Client: The target is protein VAC14 homolog: MSDKDYSPLSSACVRALSDKLYDKRKAAALEIEKMVKDFAAVNNQEQISRLIRVLEEFAMSHNPHTRKGGLIGLAAVAIGLGTRVWHSLFC
The starting nanobody, numbered sequentially along its chain, is: QVKLQESGGGLVQPGGSLRLSCASSVPISSFLIMGWYRQAPGKQRELVAGILSESFTPYADSVKGRFTISRDDAKNTVFLQMNSLTTEDTAVYYCNAHQFSGGALQDYWGQGTQVTVSS

This is the structural model for those sequences.
Amino acid sequence: MSDKDYSPLSSACVRALSDKLYDKRKAAALEIEKMVKDFAAVNNQEQISRLIRVLEEFAMSHNPHTRKGGLIGLAAVAIGLGTRVWHSLFC
Amino acid sequence: QVKLQESGGGLVQPGGSLRLSCASSVPISSFLIMGWYRQAPGKQRELVAGILSESFTPYADSVKGRFTISRDDAKNTVFLQMNSLTTEDTAVYYCNAHQFSGGALQDYWGQGTQVTVSS
């Protein structure tokens, strides 16, 4: 991973999203869901939009683990915004 | 005031195709999440397909490979292409969108369009 600024994600969260182990990617996605709920509670659309752009970049990565991390992260954003019917994306 | 209006429903034979449209009164670039839901008689409304921002488009398992959600920002329209239809797809189909407005996350629903798959 690069020195790139993936704010609002921490570098630890970025590494966990790209991990080869599903359980670590899932744990990072749960952190993202919480972040989104916190941003939504204070109406911070800018940070939610930035988070989506970062995760879409990951979903287009040539690295298969990073791609999986981007996809599970985007699912977590949808869940955090209150679209609970989308929760099946984690399964 | 945001208004969503569905069109393109109708009667179609099994194996046929339909394309649903959801026209928005405001630029759809302002929405964070849009989606298509359906409700069959006696059942709860269920997610059919979603679109998050641009490229992330989840589908219900029952429609994967047959349905495609897409958007055209220039036309302020979201589409649902439905192929290989079966009688199990008979339902009222609803368009839904979410945006921040007035400092809060708002969701909007269309009035629905009937899709009937029958011989």
């Amino acid at each position: 991973m690069s020195d790139k600024d993936y704010s609002p994600l921490s570098s630890a969260c970025v590494r966990a999203l790209s991990d080869k182990l599903y359980d670590k990617r899932k744990a990072a996605a749960l952190e993202i869901e919480k972040m989104v709920k916190d941003f939504a509670a204070v109406n911070n659309q800018e940070q939610i939009s930035r988070l989506i752009r970062v995760l879409e970049e990951f979903a287009m990565s040539h690295n298969p683990h990073t791609r999986k991390g981007g996809l599970i992260g985007l699912a977590a954003v949808a869940i955090g915004l209150g679209t609970r019917v989308w929760h099946s994306l984690f399964c | 005031q945001v208004k969503l209006q569905e069109s393109g429903g109708g009667l179609v034979q099994p194996g046929g195709s339909l394309r649903l449209s959801c026209a928005s009164s405001v630029p759809i670039s302002s929405f964070l999440i849009m989606g298509w839901y359906r409700q069959a008689p006696g059942k709860q409304r269920e997610l059919v397909a979603g679109i998050l921002s641009e490229s992330f488009t989840p589908y219900a398992d029952s429609v994967k490979g047959r349905f495609t959600i897409s958007r055209d920002d220039a036309k302020n329209t979201v589409f649902l292409q439905m192929n290989s239809l079966t009688t199990e797809d008979t339902a009222v189909y609803y368009c839904n969108a979410h945006q921040f407005s007035g400092g809060a996350l708002q969701d909007y629903w269309g009035q629905g369009t009937q899709v009937t798959v029958s011989s």

Consultant: Every structure and outcome here comes from computational prediction, with no assay behind it.

Client: What's the predicted binding outcome of L32->F, I33->L and G103->E together in the nanobody?

Consultant: A reduction. In CDR1, L32 grazes target S49 and L81, while I33 rests against target A78, L81 and W86. In CDR3, G103 makes a backbone hydrogen bond to target N43. The variant has no reliable pose, and no single replacement can be blamed. The starting design remains the incumbent.

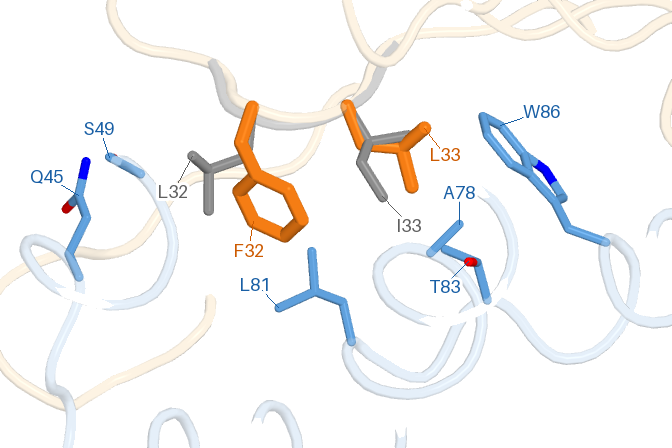
I33->L and L32->F, overlaid on the earlier pose near target S49, A78, L81 and W86, with old side chains gray, new ones orange and target residues blue. The close-ups each come from a single predicted structure, whose polar contacts are dashed; the discussion ignores those that don't recur across predictions.

Client: Does I51->Q weaken the modelled hold on the target?

Consultant: No, the hold is about the same. Either side chain at this CDR2 position only brushes target W86, which may explain why a polar one is tolerated. Nearby, nanobody L47 picks up target L89, F56 trades L89 for F90, and I33 loses A78. The replacement is not kept.

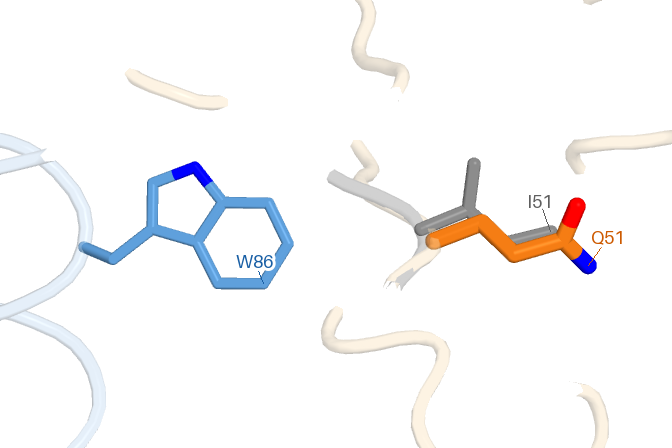
I51->Q beside target W86.

Client: Is the P58->E variant expected to bind less well than the incumbent?

Consultant: Yes, less well. P58 in CDR2 lies against target W86 and L89, and with glutamate the model finds no convincing placement. A charged, flexible side chain probably suits that hydrophobic patch less than proline's compact ring.

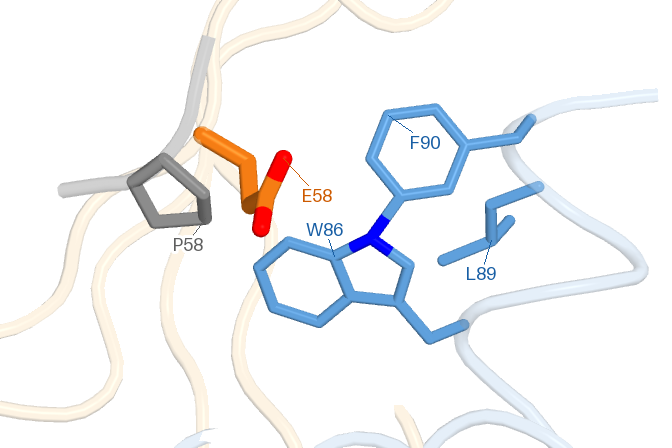
P58->E with target W86, L89 and F90.

Client: What do the predictions give for M34->Y, L52->I and E54->H?

Consultant: A reduction in binding. L52 in CDR2 sits against target L74, whereas M34 only skims target W86 and E54 skims target E56. The new pose is uncertain. Branching closer to the backbone at 52 could spoil the fit, but the other replacements could also be responsible.

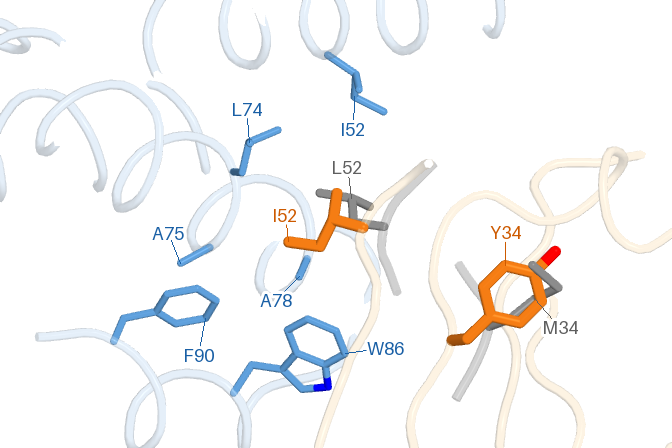
L52->I and M34->Y near target I52, L74 and W86.

Client: Do I33->F, G103->T and L105->V loosen the predicted hold?

Consultant: Yes, the hold is reduced, and no dependable pose emerges. I33 and CDR3's L105 both lean on target L81, and G103 bonds to target N43. Enlarging one hydrophobic side chain, shortening another and restricting a glycine could each disturb the fit.

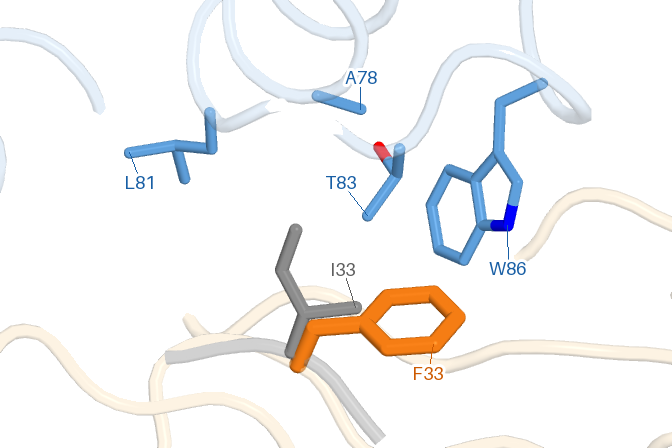
I33->F, overlaid on the earlier pose, with target A78, L81 and W86.

Client: Does the F56->I variant bind less well in the model?

Consultant: Yes, less well. The ring of F56 in CDR2 nestles among target L71, L74, A75 and L89. With isoleucine the placement becomes unreliable, suggesting that a smaller hydrophobic side chain cannot cover this surface.

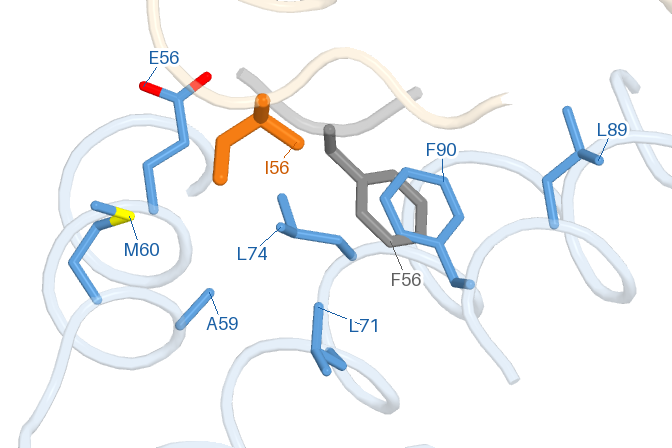
F56->I among target L71, L74 and L89.

Client: What's the computed binding outcome of F56->L?

Consultant: A reduction, with no trustworthy pose. Leucine branches differently from isoleucine yet also fails to replace the ring against target L71, L74, A75 and L89. I infer that phenylalanine's size and flat shape matter here.

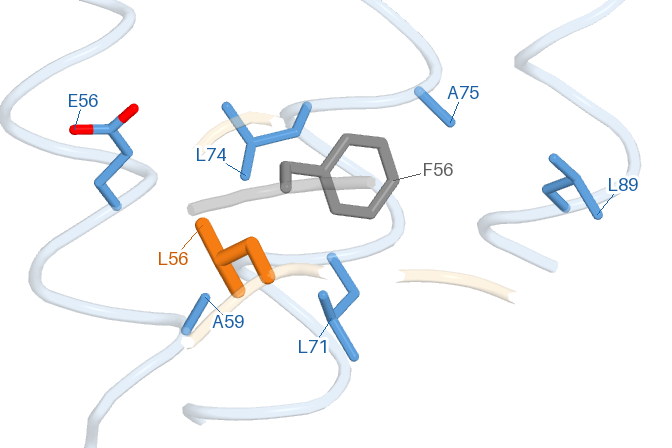
F56->L among target L71, L74, A75 and L89.

Client: Does F100->L reduce the predicted hold?

Consultant: No, the hold becomes much firmer. F100 in CDR3 meets target N43, Q45 and I48. Leucine keeps N43 and Q45, gives up I48, reaches A40 and adds a backbone hydrogen bond to Q45. In CDR1, S30 also gains a backbone bond to target Q45, and L32 settles against Q45 and I48. Better seating of both loops around Q45 seems to outweigh I33 losing target A78 and F56 losing target L89. This design becomes the incumbent.

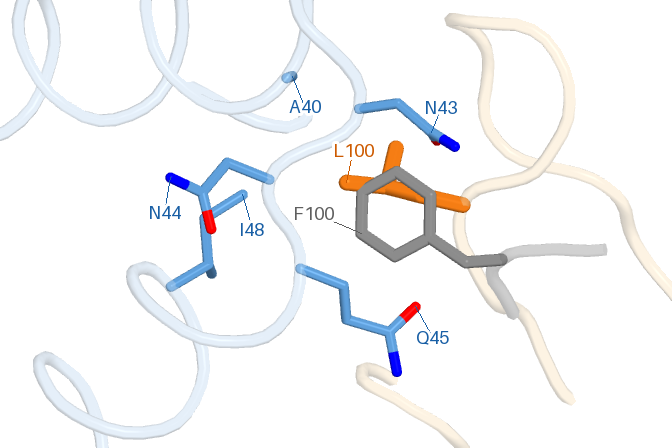
F100->L with target A40, N43, Q45 and I48.

Client: Is a variant with S55->T, H98->R and L100->F expected to bind less well than this incumbent?

Consultant: Yes, far less well. S55 in CDR2 hydrogen-bonds to target E56 through both backbone and side chain, L100 holds the patch around target Q45, and H98 has no stable target contact. The variant's placement is unresolved, and this design alone cannot identify the cause.

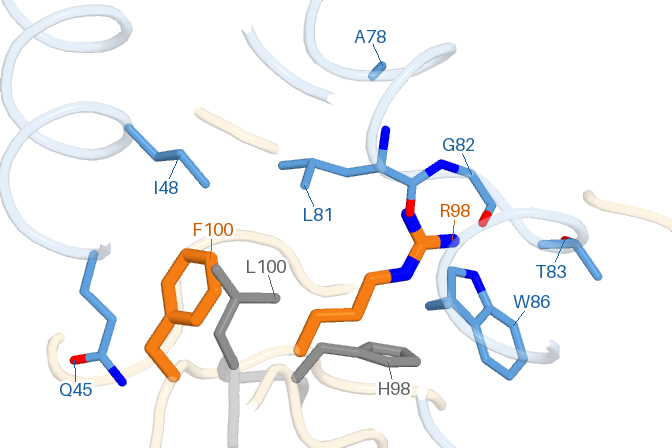
L100->F and H98->R near target Q45, I48, L81 and W86.

Client: What's the predicted outcome of H98->R alone?

Consultant: A large reduction in binding, with no credible pose. It could account for the previous design's loss by itself. Since H98 makes no lasting target contact, the contacts don't explain it; a long, charged side chain may upset the shape of CDR3.

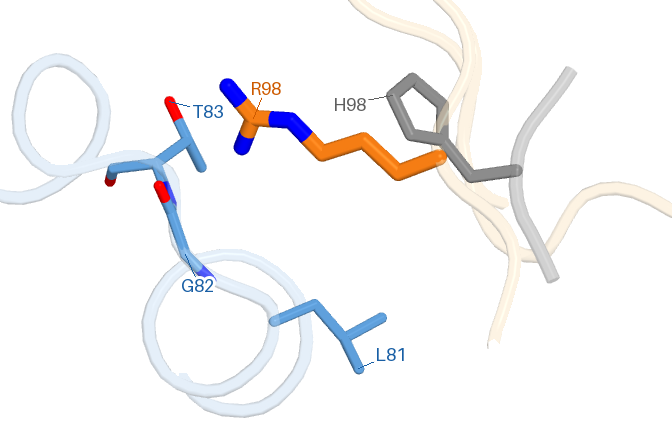
H98->R near target L81, G82 and T83.

Client: Do F56->Y, P58->L and S101->R weaken the modelled hold?

Consultant: Yes, greatly. In the incumbent, F56 contacts target L74, A75, W86 and F90, P58 contacts W86 and L89, and S101's backbone bonds to target N43. The variant cannot be placed with confidence. Tyrosine's hydroxyl may be unwelcome in such nonpolar surroundings, but its effect is not isolated.

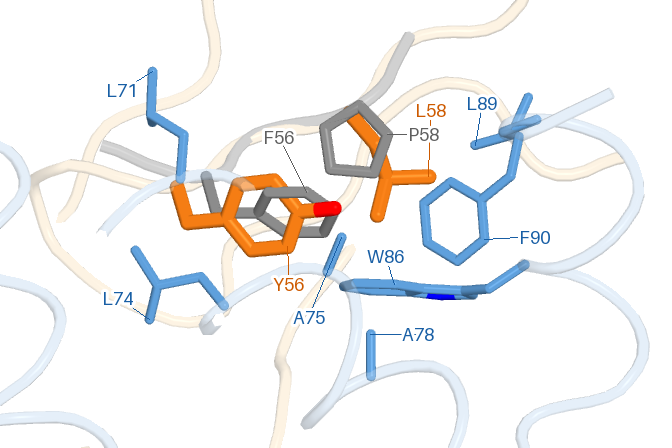
F56->Y and P58->L, overlaid on the earlier pose, with target L74, A75, W86 and L89.

Client: Does the variant with L32->V, Y59->P and G102->S bind less well, by prediction?

Consultant: Yes, much less well, and its pose is doubtful. L32 spans target Q45, I48 and L81, which valine may be too short to do. Y59 and G102 only graze target L89 and N43 respectively, though adding proline or removing glycine can alter a loop's backbone.

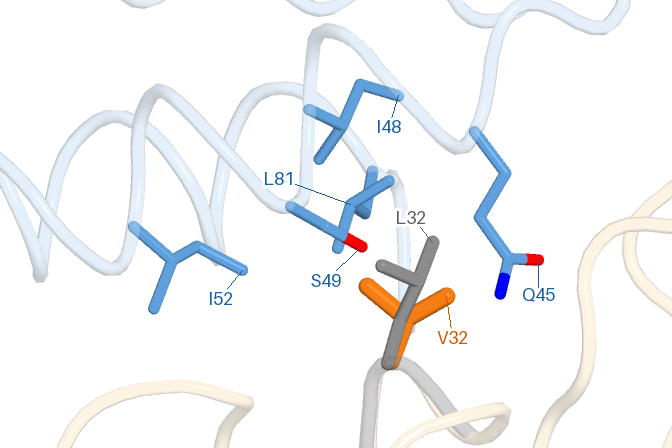
L32->V, overlaid on the earlier pose, with target Q45, I48 and L81.

Client: What's the expected binding outcome of S30->R, E54->N and L100->T?

Consultant: A large reduction, without a reliable pose. S30 and L100 both make backbone bonds to target Q45, while E54 has only a glancing contact with target E56. Threonine offers less hydrophobic surface than leucine, which may contribute.

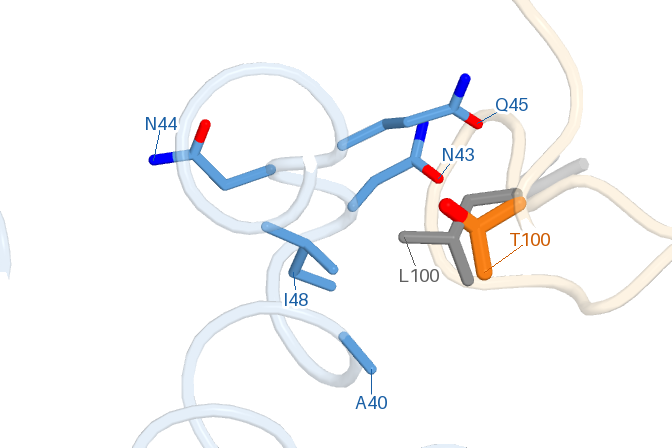
L100->T, overlaid on the earlier pose, with target A40, N43 and Q45.

Client: Do G50->R, P58->R and G102->K reduce the computed hold?

Consultant: Yes, sharply, and the nanobody adopts a different pose. Before, G50 brushes target W86 and P58 rests on W86 and L89. Afterwards both arginines form salt bridges with target E56, and K102 lacks glycine's light touch on target N43. The charge pairs apparently do not compensate for leaving the original hydrophobic fit.

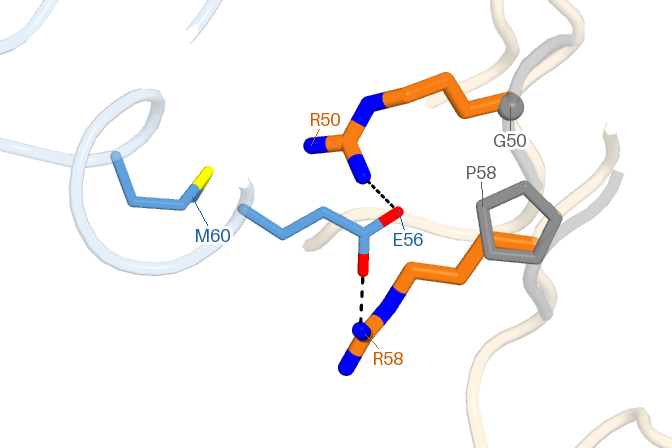
P58->R and G50->R with target E56 and M60, the old binder overlaid on the new pose.

Client: Is the variant with L32->I, S55->N and L100->W predicted to bind less well?

Consultant: Yes, far less well, in a shifted pose. I32 merely skims target I52, where leucine engages Q45, I48 and L81. N55 loses serine's bonds to target E56. W100 still contacts target N43 and Q45 and adds I48, but loses A40, and the backbone bonds from 100 and S30 to Q45 disappear. Those lost anchors probably matter, whichever replacement dislodges them.

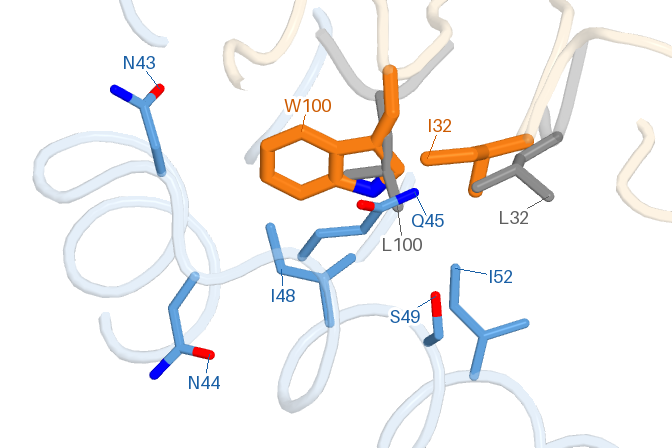
L100->W and L32->I near target N43, Q45, I48 and I52, the old binder overlaid on the new pose.

Client: What's the modelled binding outcome of M34->L, L100->F and A104->G?

Consultant: An improvement. F100 keeps leucine's contacts with target A40, N43 and Q45, including the backbone bond, and adds I48 and L81. G104 lightly touches target N43, where alanine has no steady contact, and L34 drops methionine's slight contact with target W86. Elsewhere F56 swaps target W86 for A78, I33 loses T83 and L105 loses L81. Glycine may help the loop seat the ring better than at the start, but the credit belongs to the combination. All three replacements enter the new incumbent.

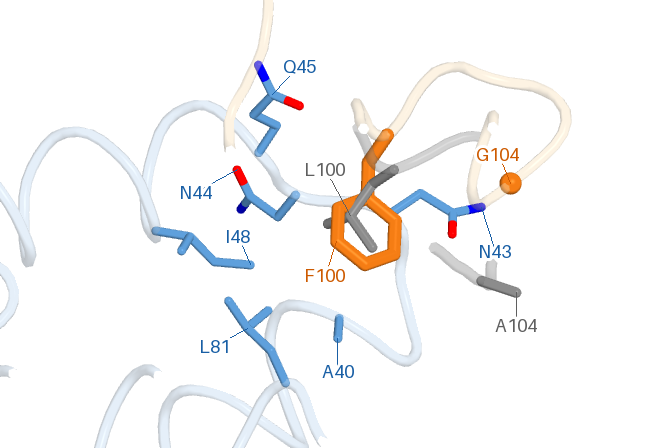
L100->F and A104->G with target A40, N43, Q45, I48 and L81.

Client: Do L32->A, P58->A and S101->D loosen the predicted hold?

Consultant: Yes, severely, leaving no dependable pose. L32 now lies against target Q45, I48, I52 and L81, and P58 against W86, so the alanines plausibly remove useful packing. Aspartate also adds charge where S101 grazes target N43. Their separate effects are unknown.

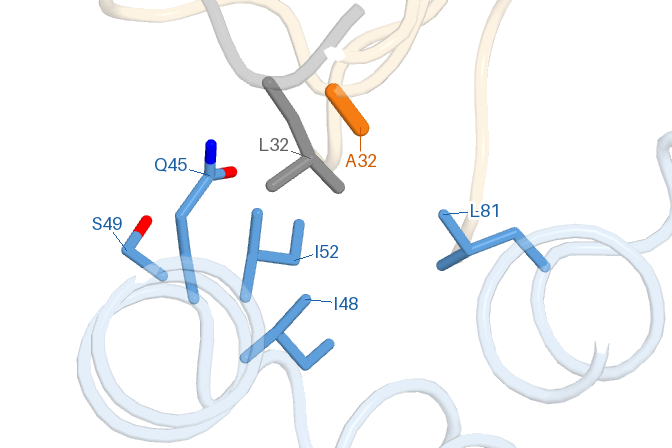
L32->A with target Q45, I48, I52 and L81.

Client: Which design is best overall?

Consultant: The incumbent, which differs from the start only by M34->L and A104->G, since position 100 returns to phenylalanine. It is predicted to bind far better than the start, with moderate confidence in its interface. Its sequence is: QVKLQESGGGLVQPGGSLRLSCASSVPISSFLILGWYRQAPGKQRELVAGILSESFTPYADSVKGRFTISRDDAKNTVFLQMNSLTTEDTAVYYCNAHQFSGGGLQDYWGQGTQVTVSS

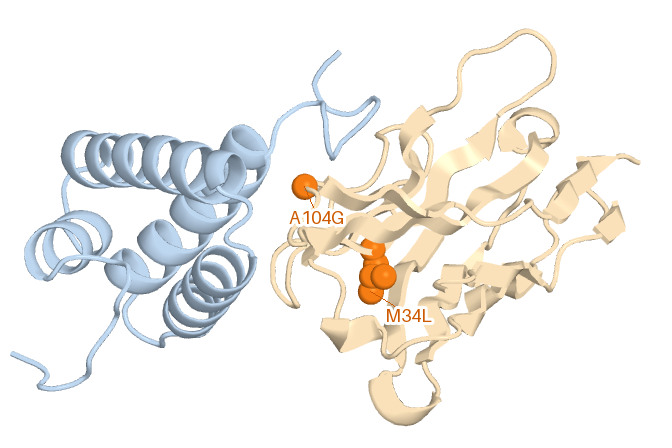
The final complex, with the target pale blue, the nanobody pale orange and side chains that differ from the start as orange spheres.

Client: What does this target want from a binder?

Consultant: The predictions favor broad hydrophobic coverage with hydrogen bonds alongside. Nanobody L32 and a leucine or phenylalanine at 100 cover the region around target Q45 and I48, with backbone bonds from 30 and 100 to Q45. Phenylalanine at 56 and leucine at 52 meet the helix bearing target L74. I33, L47 and P58 gather around target W86, while Y37, H98 and L105 contact target V85. The small, polar S53 and S55 bond to target E56.

The clearest things to avoid are isoleucine or leucine at 56, glutamate at 58 and arginine at 98, each of which lowers predicted binding on its own. Changes at 32, 33 and 55, and arginines that pair with target E56, also fare poorly, though only in combinations. Position 51 tolerates glutamine, but the predictions favor keeping the hydrophobic contacts and the bonds to target Q45 intact.